Fitting a nanobody to the greasy helix-and-strand face of a PfpI-family protease

The target is an intracellular protease of the PfpI family from Pseudomonadota, possibly one domain of a longer protein. The site poses a mostly hydrophobic problem. Helices offer Trp69, Pro73, Trp75, Leu76, Phe79, Ala80 and Leu83, with His72 among them, and a strand running from Ile11 to Val14 offers exposed backbone. Charge is sparse: Lys9 sits at one edge and Glu81 at another. A binder must cover the greasy surface, pair with the strand and place its few charges well.

Target sequence: MQAFDRAGKPIAAVCHGPQLLAAAGVLKGRTCSAYPACAPEVRLSGGHYADIGIDQAHVDGNLVTAPAWPAHPQWLAKFAEVLQQQ

The binder is a nanobody, numbered sequentially along the chain shown rather than by an antibody scheme.

Starting binder sequence: QVQLQESGGGLVQAGGSLRLSCATSTHLSSNSLMAWFRQAPGKEREFVAVLRWRDGRTDYANSVKNRFTISRDNAKNTVYLQMNSLKPEDTAVYYCAAFAILGEYILDIDDINWGQGTQVTVSS

Every structure and every binding outcome described here is computed; none has been measured.

In the starting model, the binder's CDR3 does the strand pairing: Tyr105 and Leu107 make backbone hydrogen bonds with target Val14 and Ala12. Binder Val50 and Phe99 rest on target Leu76, Leu33 and Arg52 on Trp69, and Asp110 forms a salt bridge with Lys9. This design is the first incumbent.

Trial 1 makes T58W+I106M. Should this pair be adopted, the target is predicted to be held about equally tightly, so the incumbent stays. In CDR2, Thr58 only grazes target Trp69, and Trp58 finds no lasting partner. In CDR3, Ile106 sits against target Ala13, Gly17 and Leu20; Met106 keeps the first two and loses Leu20, while binder Leu107 gains Leu76. Methionine is also nonpolar, which probably helps it to substitute here.

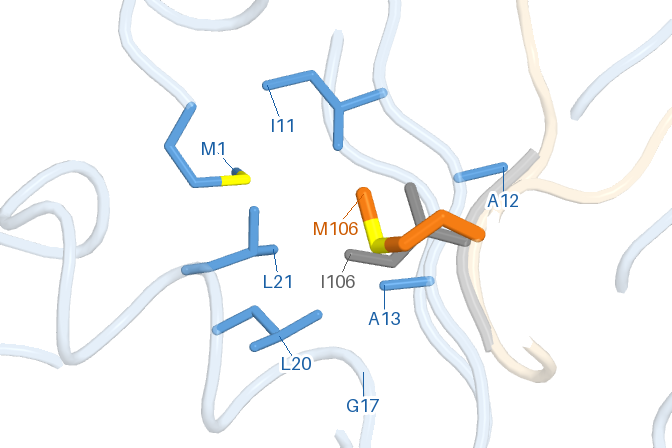
I106M in trial 1, with the old side chain gray, the new one orange and target residues blue, among them Ala13, Gly17 and Leu20. Each close-up shows one of several predicted models, with close polar atoms joined by dashes; a bond that most other predictions lack is treated as absent in the text.

Trial 2 makes E104Y+D108Y, both in CDR3. There is reason to expect binding neither stronger nor weaker than the incumbent's, which is retained. Position 104 has no steady target contact before or after. Asp108 merely brushes target Phe4, whereas Tyr108 lies against Phe4 and Ile11. The added aromatic contact brings no predicted gain, and the contacts do not say why.

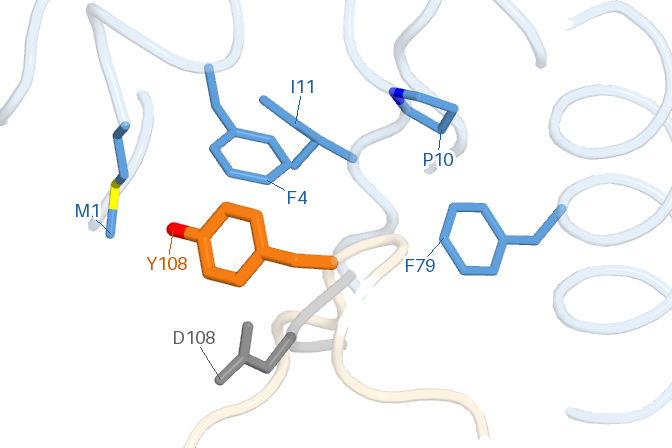
D108Y in trial 2, shown with target Phe4, Pro10, Ile11 and other nearby residues.

Trial 3 makes V50W+R52H+Y105S. The predicted interface is likely far worse than the incumbent's, and the edits are dropped. Val50 had covered target Leu76, Arg52 had covered Trp69, and Tyr105 had lain over Cys15, His16 and Gly17 while its backbone bonded to Val14. The new model is too uncertain for its contacts to be read. Serine is much smaller than tyrosine and probably cannot cover the same surface, but three edits came together and none can be singled out.

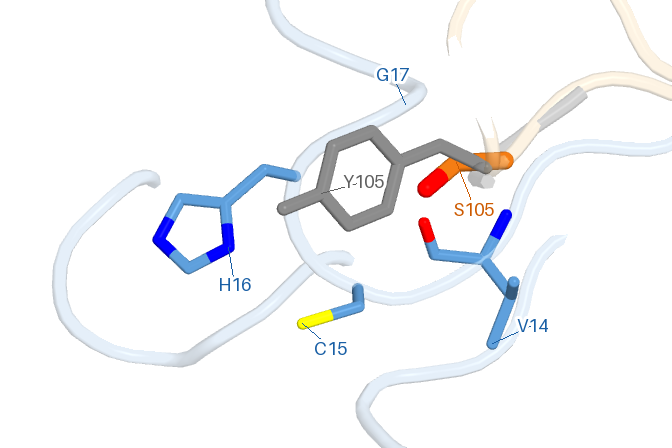
Y105S in trial 3, beside target Val14, Cys15, His16 and Gly17.

Trial 4 makes T58S+L102F. In prediction, the pair seems not to matter for binding, and the incumbent stands. Ser58 grazes target Trp69 just as Thr58 did, and position 102 in CDR3 has no steady target contact with either side chain. With so little touching the target at either position, a flat result is unsurprising.

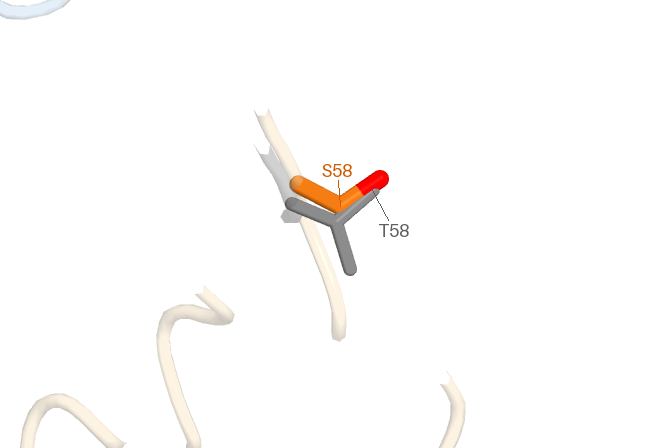
T58S in trial 4, where no target residue is close enough to be drawn.

Trial 5 makes L33M+F99Y+I106L. Predicted affinity decreases relative to the incumbent, which is kept. Leu33, in CDR1, had rested on target Trp69, Phe99 on Leu76, and Ile106 on Ala13, Gly17 and Leu20. No reliable placement emerges for the variant, so the replacement contacts are unknown. All three edits are conservative in size, and the model does not reveal which one hurts. Tyrosine's added hydroxyl near a greasy leucine is one possible cost.

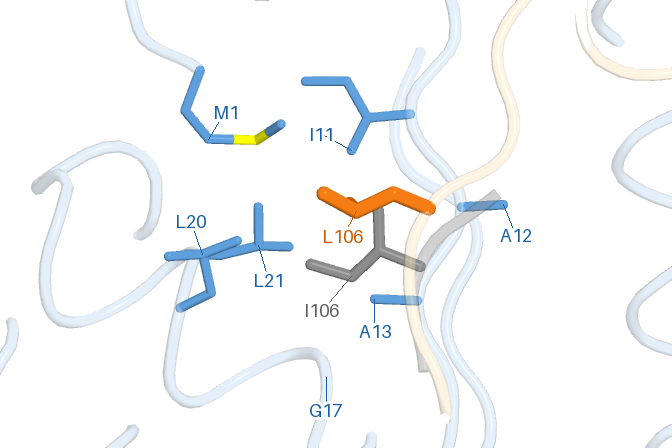
I106L in trial 5, with target Ala13, Gly17, Leu20 and neighbouring residues.

Trial 6 makes V50A+R57G, both in CDR2. The result is predicted to be a worse binder, and the incumbent remains. Ala50 hardly reaches target Leu76, which Val50 had covered, and Gly57 gives up Arg57's contact with Trp69. Binder Arg52 also leaves Trp69, and Phe99 leaves Leu76. Asp59 gains contact and a hydrogen bond with target His72, apparently too little to compensate. Both edits remove side-chain bulk, a likely reason for the thinner coverage.

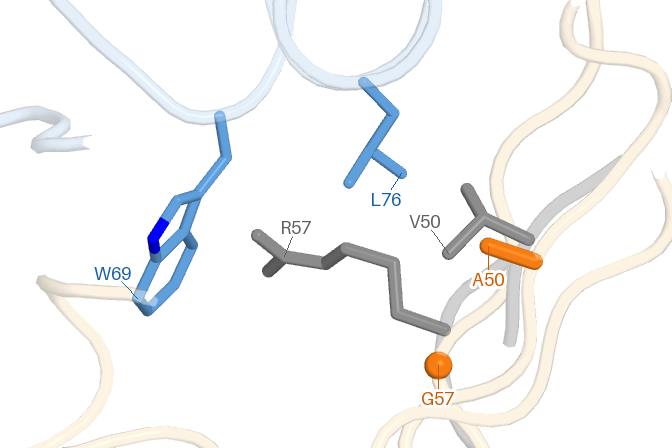
V50A and R57G in trial 6, near target Trp69 and Leu76.

Trial 7 makes I106H+D110I. Should these be adopted, the target is predicted to be held more weakly, so they are not carried forward. Ile106 had filled the space by target Ala13, Gly17 and Leu20, and Asp110 had paired with Lys9. The variant's pose cannot be trusted, but the chemistry suggests a double cost: histidine is more polar than isoleucine, and isoleucine has no charge to offer a lysine. The two effects are not separated.

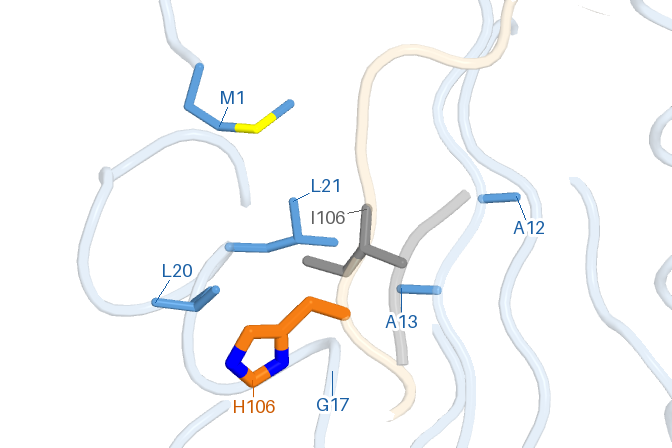
I106H in trial 7, with target Ala13, Gly17, Leu20 and others nearby.

Trial 8 makes L33R+Y105W. There is reason to expect weaker binding, and the incumbent holds its place. Leu33 had touched target Trp69; Tyr105 had covered Cys15, His16 and Gly17, with its backbone bonded to Val14. The prediction leaves the new arrangement unresolved. Arginine brings charge to a position where a nonpolar side chain had served, a plausible cost, though the larger Trp105 may contribute too.

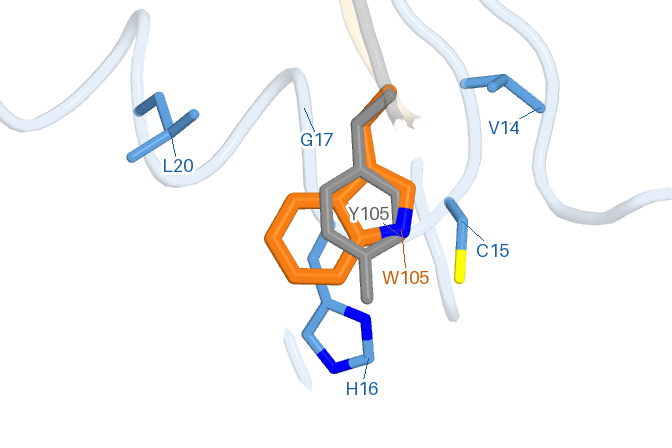
Y105W in trial 8, with target Val14, Cys15, His16, Gly17 and Leu20.

Trial 9 makes D59N+L107P. The predicted interface is likely worse than the incumbent's, and the edits are discarded. Asp59 had rested on target Pro73. Leu107 had touched Ala12, Trp75 and Phe79 while its backbone hydrogen-bonded with Ala12. The variant has no dependable pose. Proline lacks the backbone N–H that other residues have, so it may disrupt strand pairing, but D59N is not ruled out as a contributor.

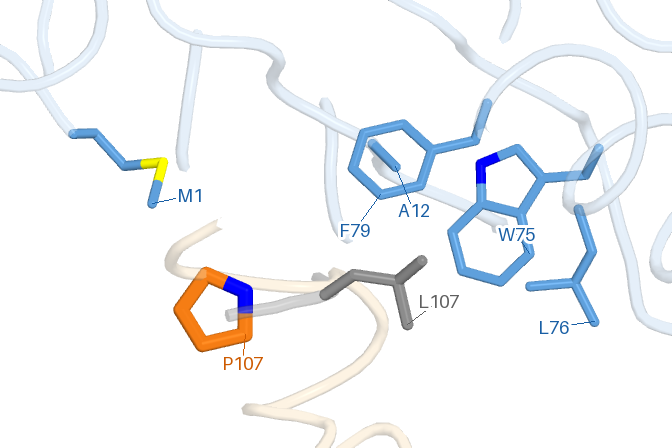
L107P in trial 9, laid onto the earlier design's pose, with target Ala12, Trp75, Leu76 and Phe79.

Trial 10 makes V50F+D111N+I112V. In prediction, the set seems to help binding greatly, and this design becomes the incumbent. Phe50 keeps Val50's contact with target Leu76 and adds His72 and Pro73. Val112 keeps Phe79 and adds Leu83, while Asn111, like Asp111, has no steady partner. Arg52 gains a hydrogen bond to target His72. The larger aromatic side chain at 50 probably explains the wider coverage there, but the edits were not tested apart.

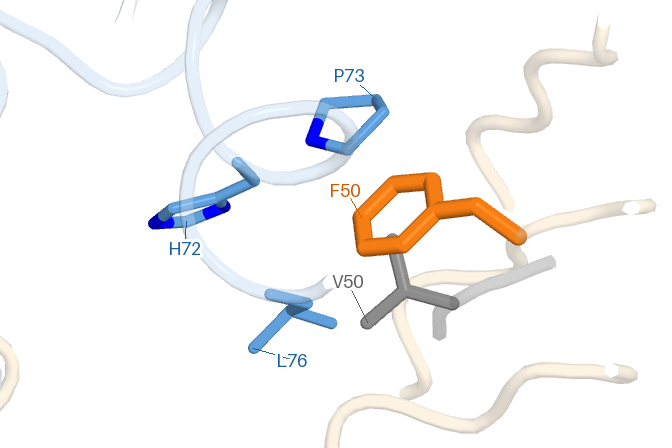
V50F in trial 10, facing target His72, Pro73 and Leu76.

Trial 11 makes R57L+I109F. Predicted affinity decreases sharply against the new incumbent, which is retained. Arg57 had only grazed target Trp69, and Leu57 has no steady contact. Phe109 actually gathers more than Ile109 did, adding Lys9, Pro10 and Gln86 to Leu83, plus a backbone hydrogen bond with Pro10. Elsewhere, Phe50 loses Pro73, Arg52 loses its bond to His72, and binder Glu44 comes near target Glu81, a like charge. The local gains evidently do not predict the overall result.

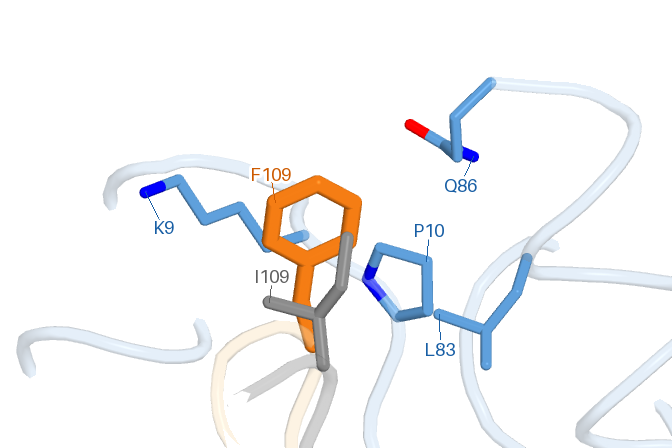
I109F in trial 11, among target Lys9, Pro10, Leu83 and Gln86.

Trial 12 makes D108G+I109E. This is predicted to be a better binder, and it becomes the incumbent. Gly108 grazes target Pro10 and Phe79, much as Asp108 did. Glu109 exchanges Ile109's contact with Leu83 for a salt bridge with Lys9. Opposite charges meeting at this edge offer a likely reason, although the glycine edit came along with it.

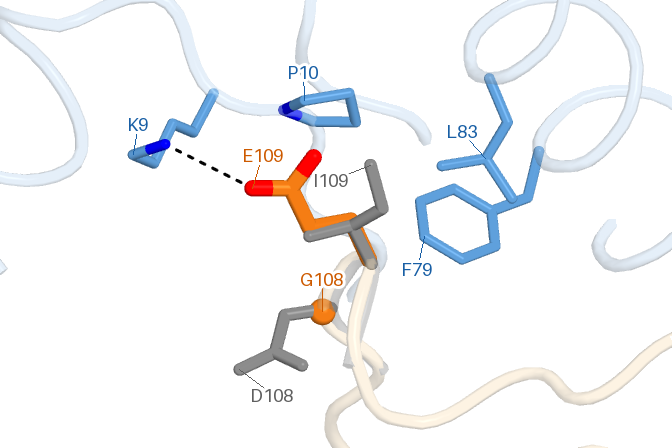
D108G and I109E in trial 12, near target Lys9, Pro10, Phe79 and Leu83.

Trial 13 makes R52K+D59L+L107M. Should it be adopted, the target is predicted to be held far more weakly, so the incumbent stays. Lys52 loses Arg52's hydrogen bond to target His72. Leu59 still touches Pro73, and Met107 keeps the backbone bond with Ala12 and the contacts with Trp75 and Phe79. Lysine retains the positive charge, so charge alone probably does not replace what arginine does here. The size of the drop remains only partly explained.

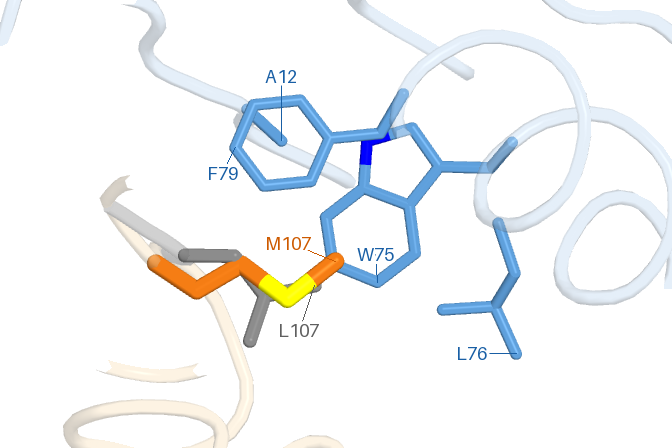
L107M in trial 13, with target Ala12, Trp75, Leu76 and Phe79.

Trial 14 makes L33I+F50P. There is reason to expect much weaker binding, and the edits are set aside. Ile33 keeps Leu33's contacts with target His72 and Leu76. Pro50 barely meets Leu76 and loses His72 and Pro73, all of which Phe50 had covered. Proline is smaller and has no aromatic ring, which probably accounts for the lost coverage, though the pair was not split.

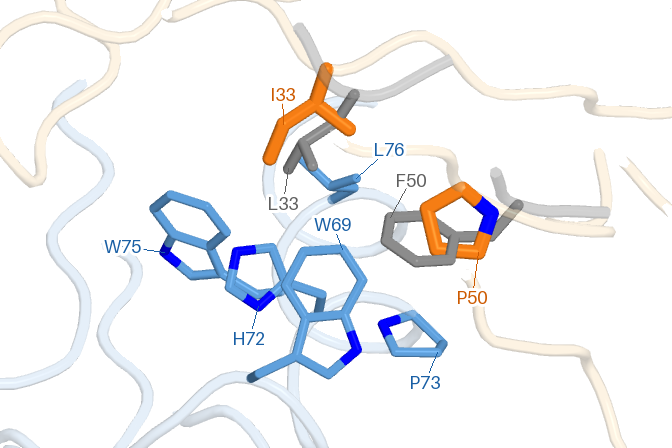
L33I and F50P in trial 14, around target Trp69, His72, Pro73, Trp75 and Leu76.

Trial 15 makes E104D+G108M. The predicted interface is likely better than the incumbent's, and this design takes over. Glu104 had only skimmed target Val14; Asp104 now lies against Trp69. Met108 reaches Phe4, where Gly108 had only grazed Pro10 and Phe79. Arg52's side chain gains a hydrogen bond to the backbone of Trp69, and Arg54 covers that tryptophan as Arg57 leaves it. Methionine's nonpolar side chain plausibly suits Phe4, but the two edits share the credit.

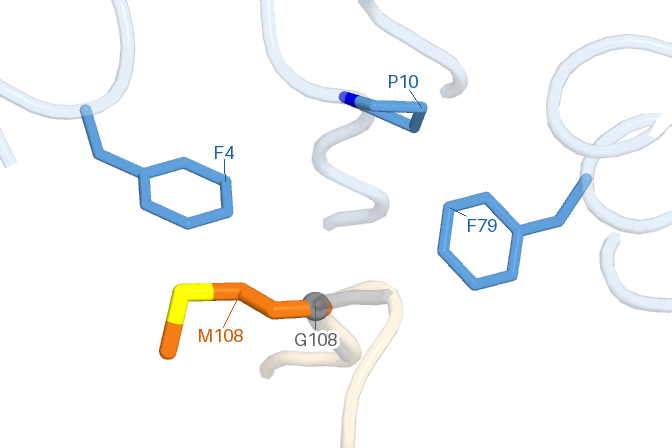
G108M in trial 15, close to target Phe4, Pro10 and Phe79.

Trial 16 makes S32Y+M108G. In prediction, the pair seems to hurt binding badly, and the incumbent survives. Neither Ser32 nor Tyr32 has a steady target contact. Gly108 loses Phe4 but gains a backbone hydrogen bond with target Pro10. The whole pose shifts: Phe50 leaves Pro73, Arg52 loses its bond to the Trp69 backbone, and Glu44 approaches Glu81. Losing methionine's side chain may contribute, but the shift prevents a clean assignment.

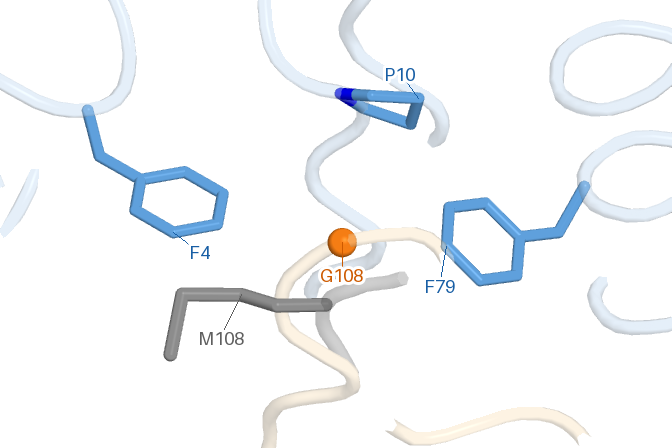
M108G in trial 16, near target Phe4, Pro10 and Phe79.

Trial 17 makes F50V+M108G. Predicted affinity decreases with the incumbent as reference, and the edits are rejected. Val50 keeps target Leu76 but loses His72 and Pro73, while Gly108 only grazes Phe4, Pro10 and Phe79. Arg52 loses both its hydrogen bonds, to His72 and to the Trp69 backbone. Both edits replace a larger nonpolar side chain with a smaller one, a likely source of the loss.

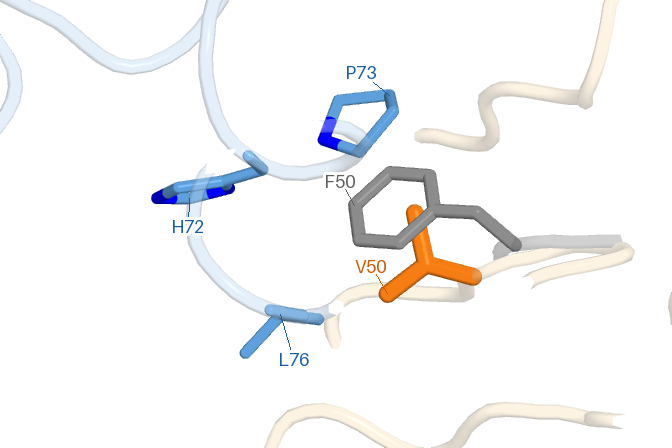
F50V in trial 17, opposite target His72, Pro73 and Leu76.

The best design overall is the one from trial 15, predicted to bind far better than the start. It carries V50F, E104D, D108M, I109E, D111N and I112V.

Final binder sequence: QVQLQESGGGLVQAGGSLRLSCATSTHLSSNSLMAWFRQAPGKEREFVAFLRWRDGRTDYANSVKNRFTISRDNAKNTVYLQMNSLKPEDTAVYYCAAFAILGDYILMEDNVNWGQGTQVTVSS

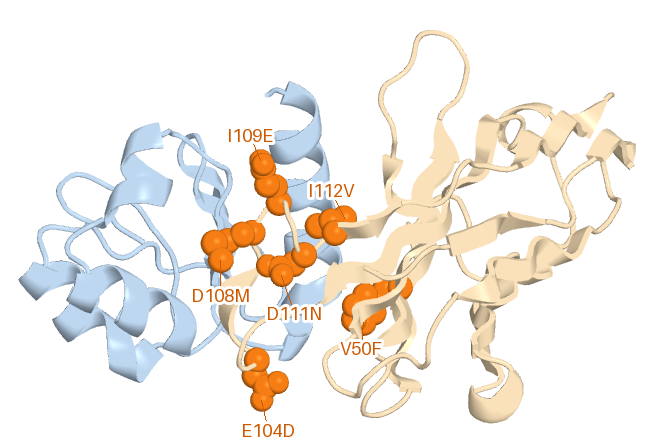
The whole final complex, target pale blue and binder pale orange, with side chains that differ from the start as orange spheres.

What the predictions favor is a broad nonpolar cover with a few well-placed polar contacts. Binder position 50 wants a large aromatic side chain: phenylalanine spans target His72, Pro73 and Leu76, while designs with alanine, valine or proline there cover less. Bulk is not enough, since a set including tryptophan fared far worse. Position 52 favors arginine, which can reach both His72 and Trp69; the sets with histidine or lysine did poorly, though always alongside other edits.

In CDR3, the predictions favor keeping Tyr105 and Leu107, whose backbones pair with target Val14 and Ala12; every set that changed either one lost ground. Position 106 wants a nonpolar side chain, and methionine is tolerated in one pairing. Position 108 appears to suit methionine against Phe4, although tyrosine brought no gain earlier. An acid at 109 is favored for Lys9. Leucine at 33 is the safe choice, as every set that replaced it did worse.

Things to avoid are proline at 50 or 107, lost bulk opposite His72 and Pro73, and binder Glu44 drifting toward Glu81, which recurs in several weaker models. Position 58 seems free to vary. Most edits were tried in company, so these preferences are best treated as leads to test one at a time.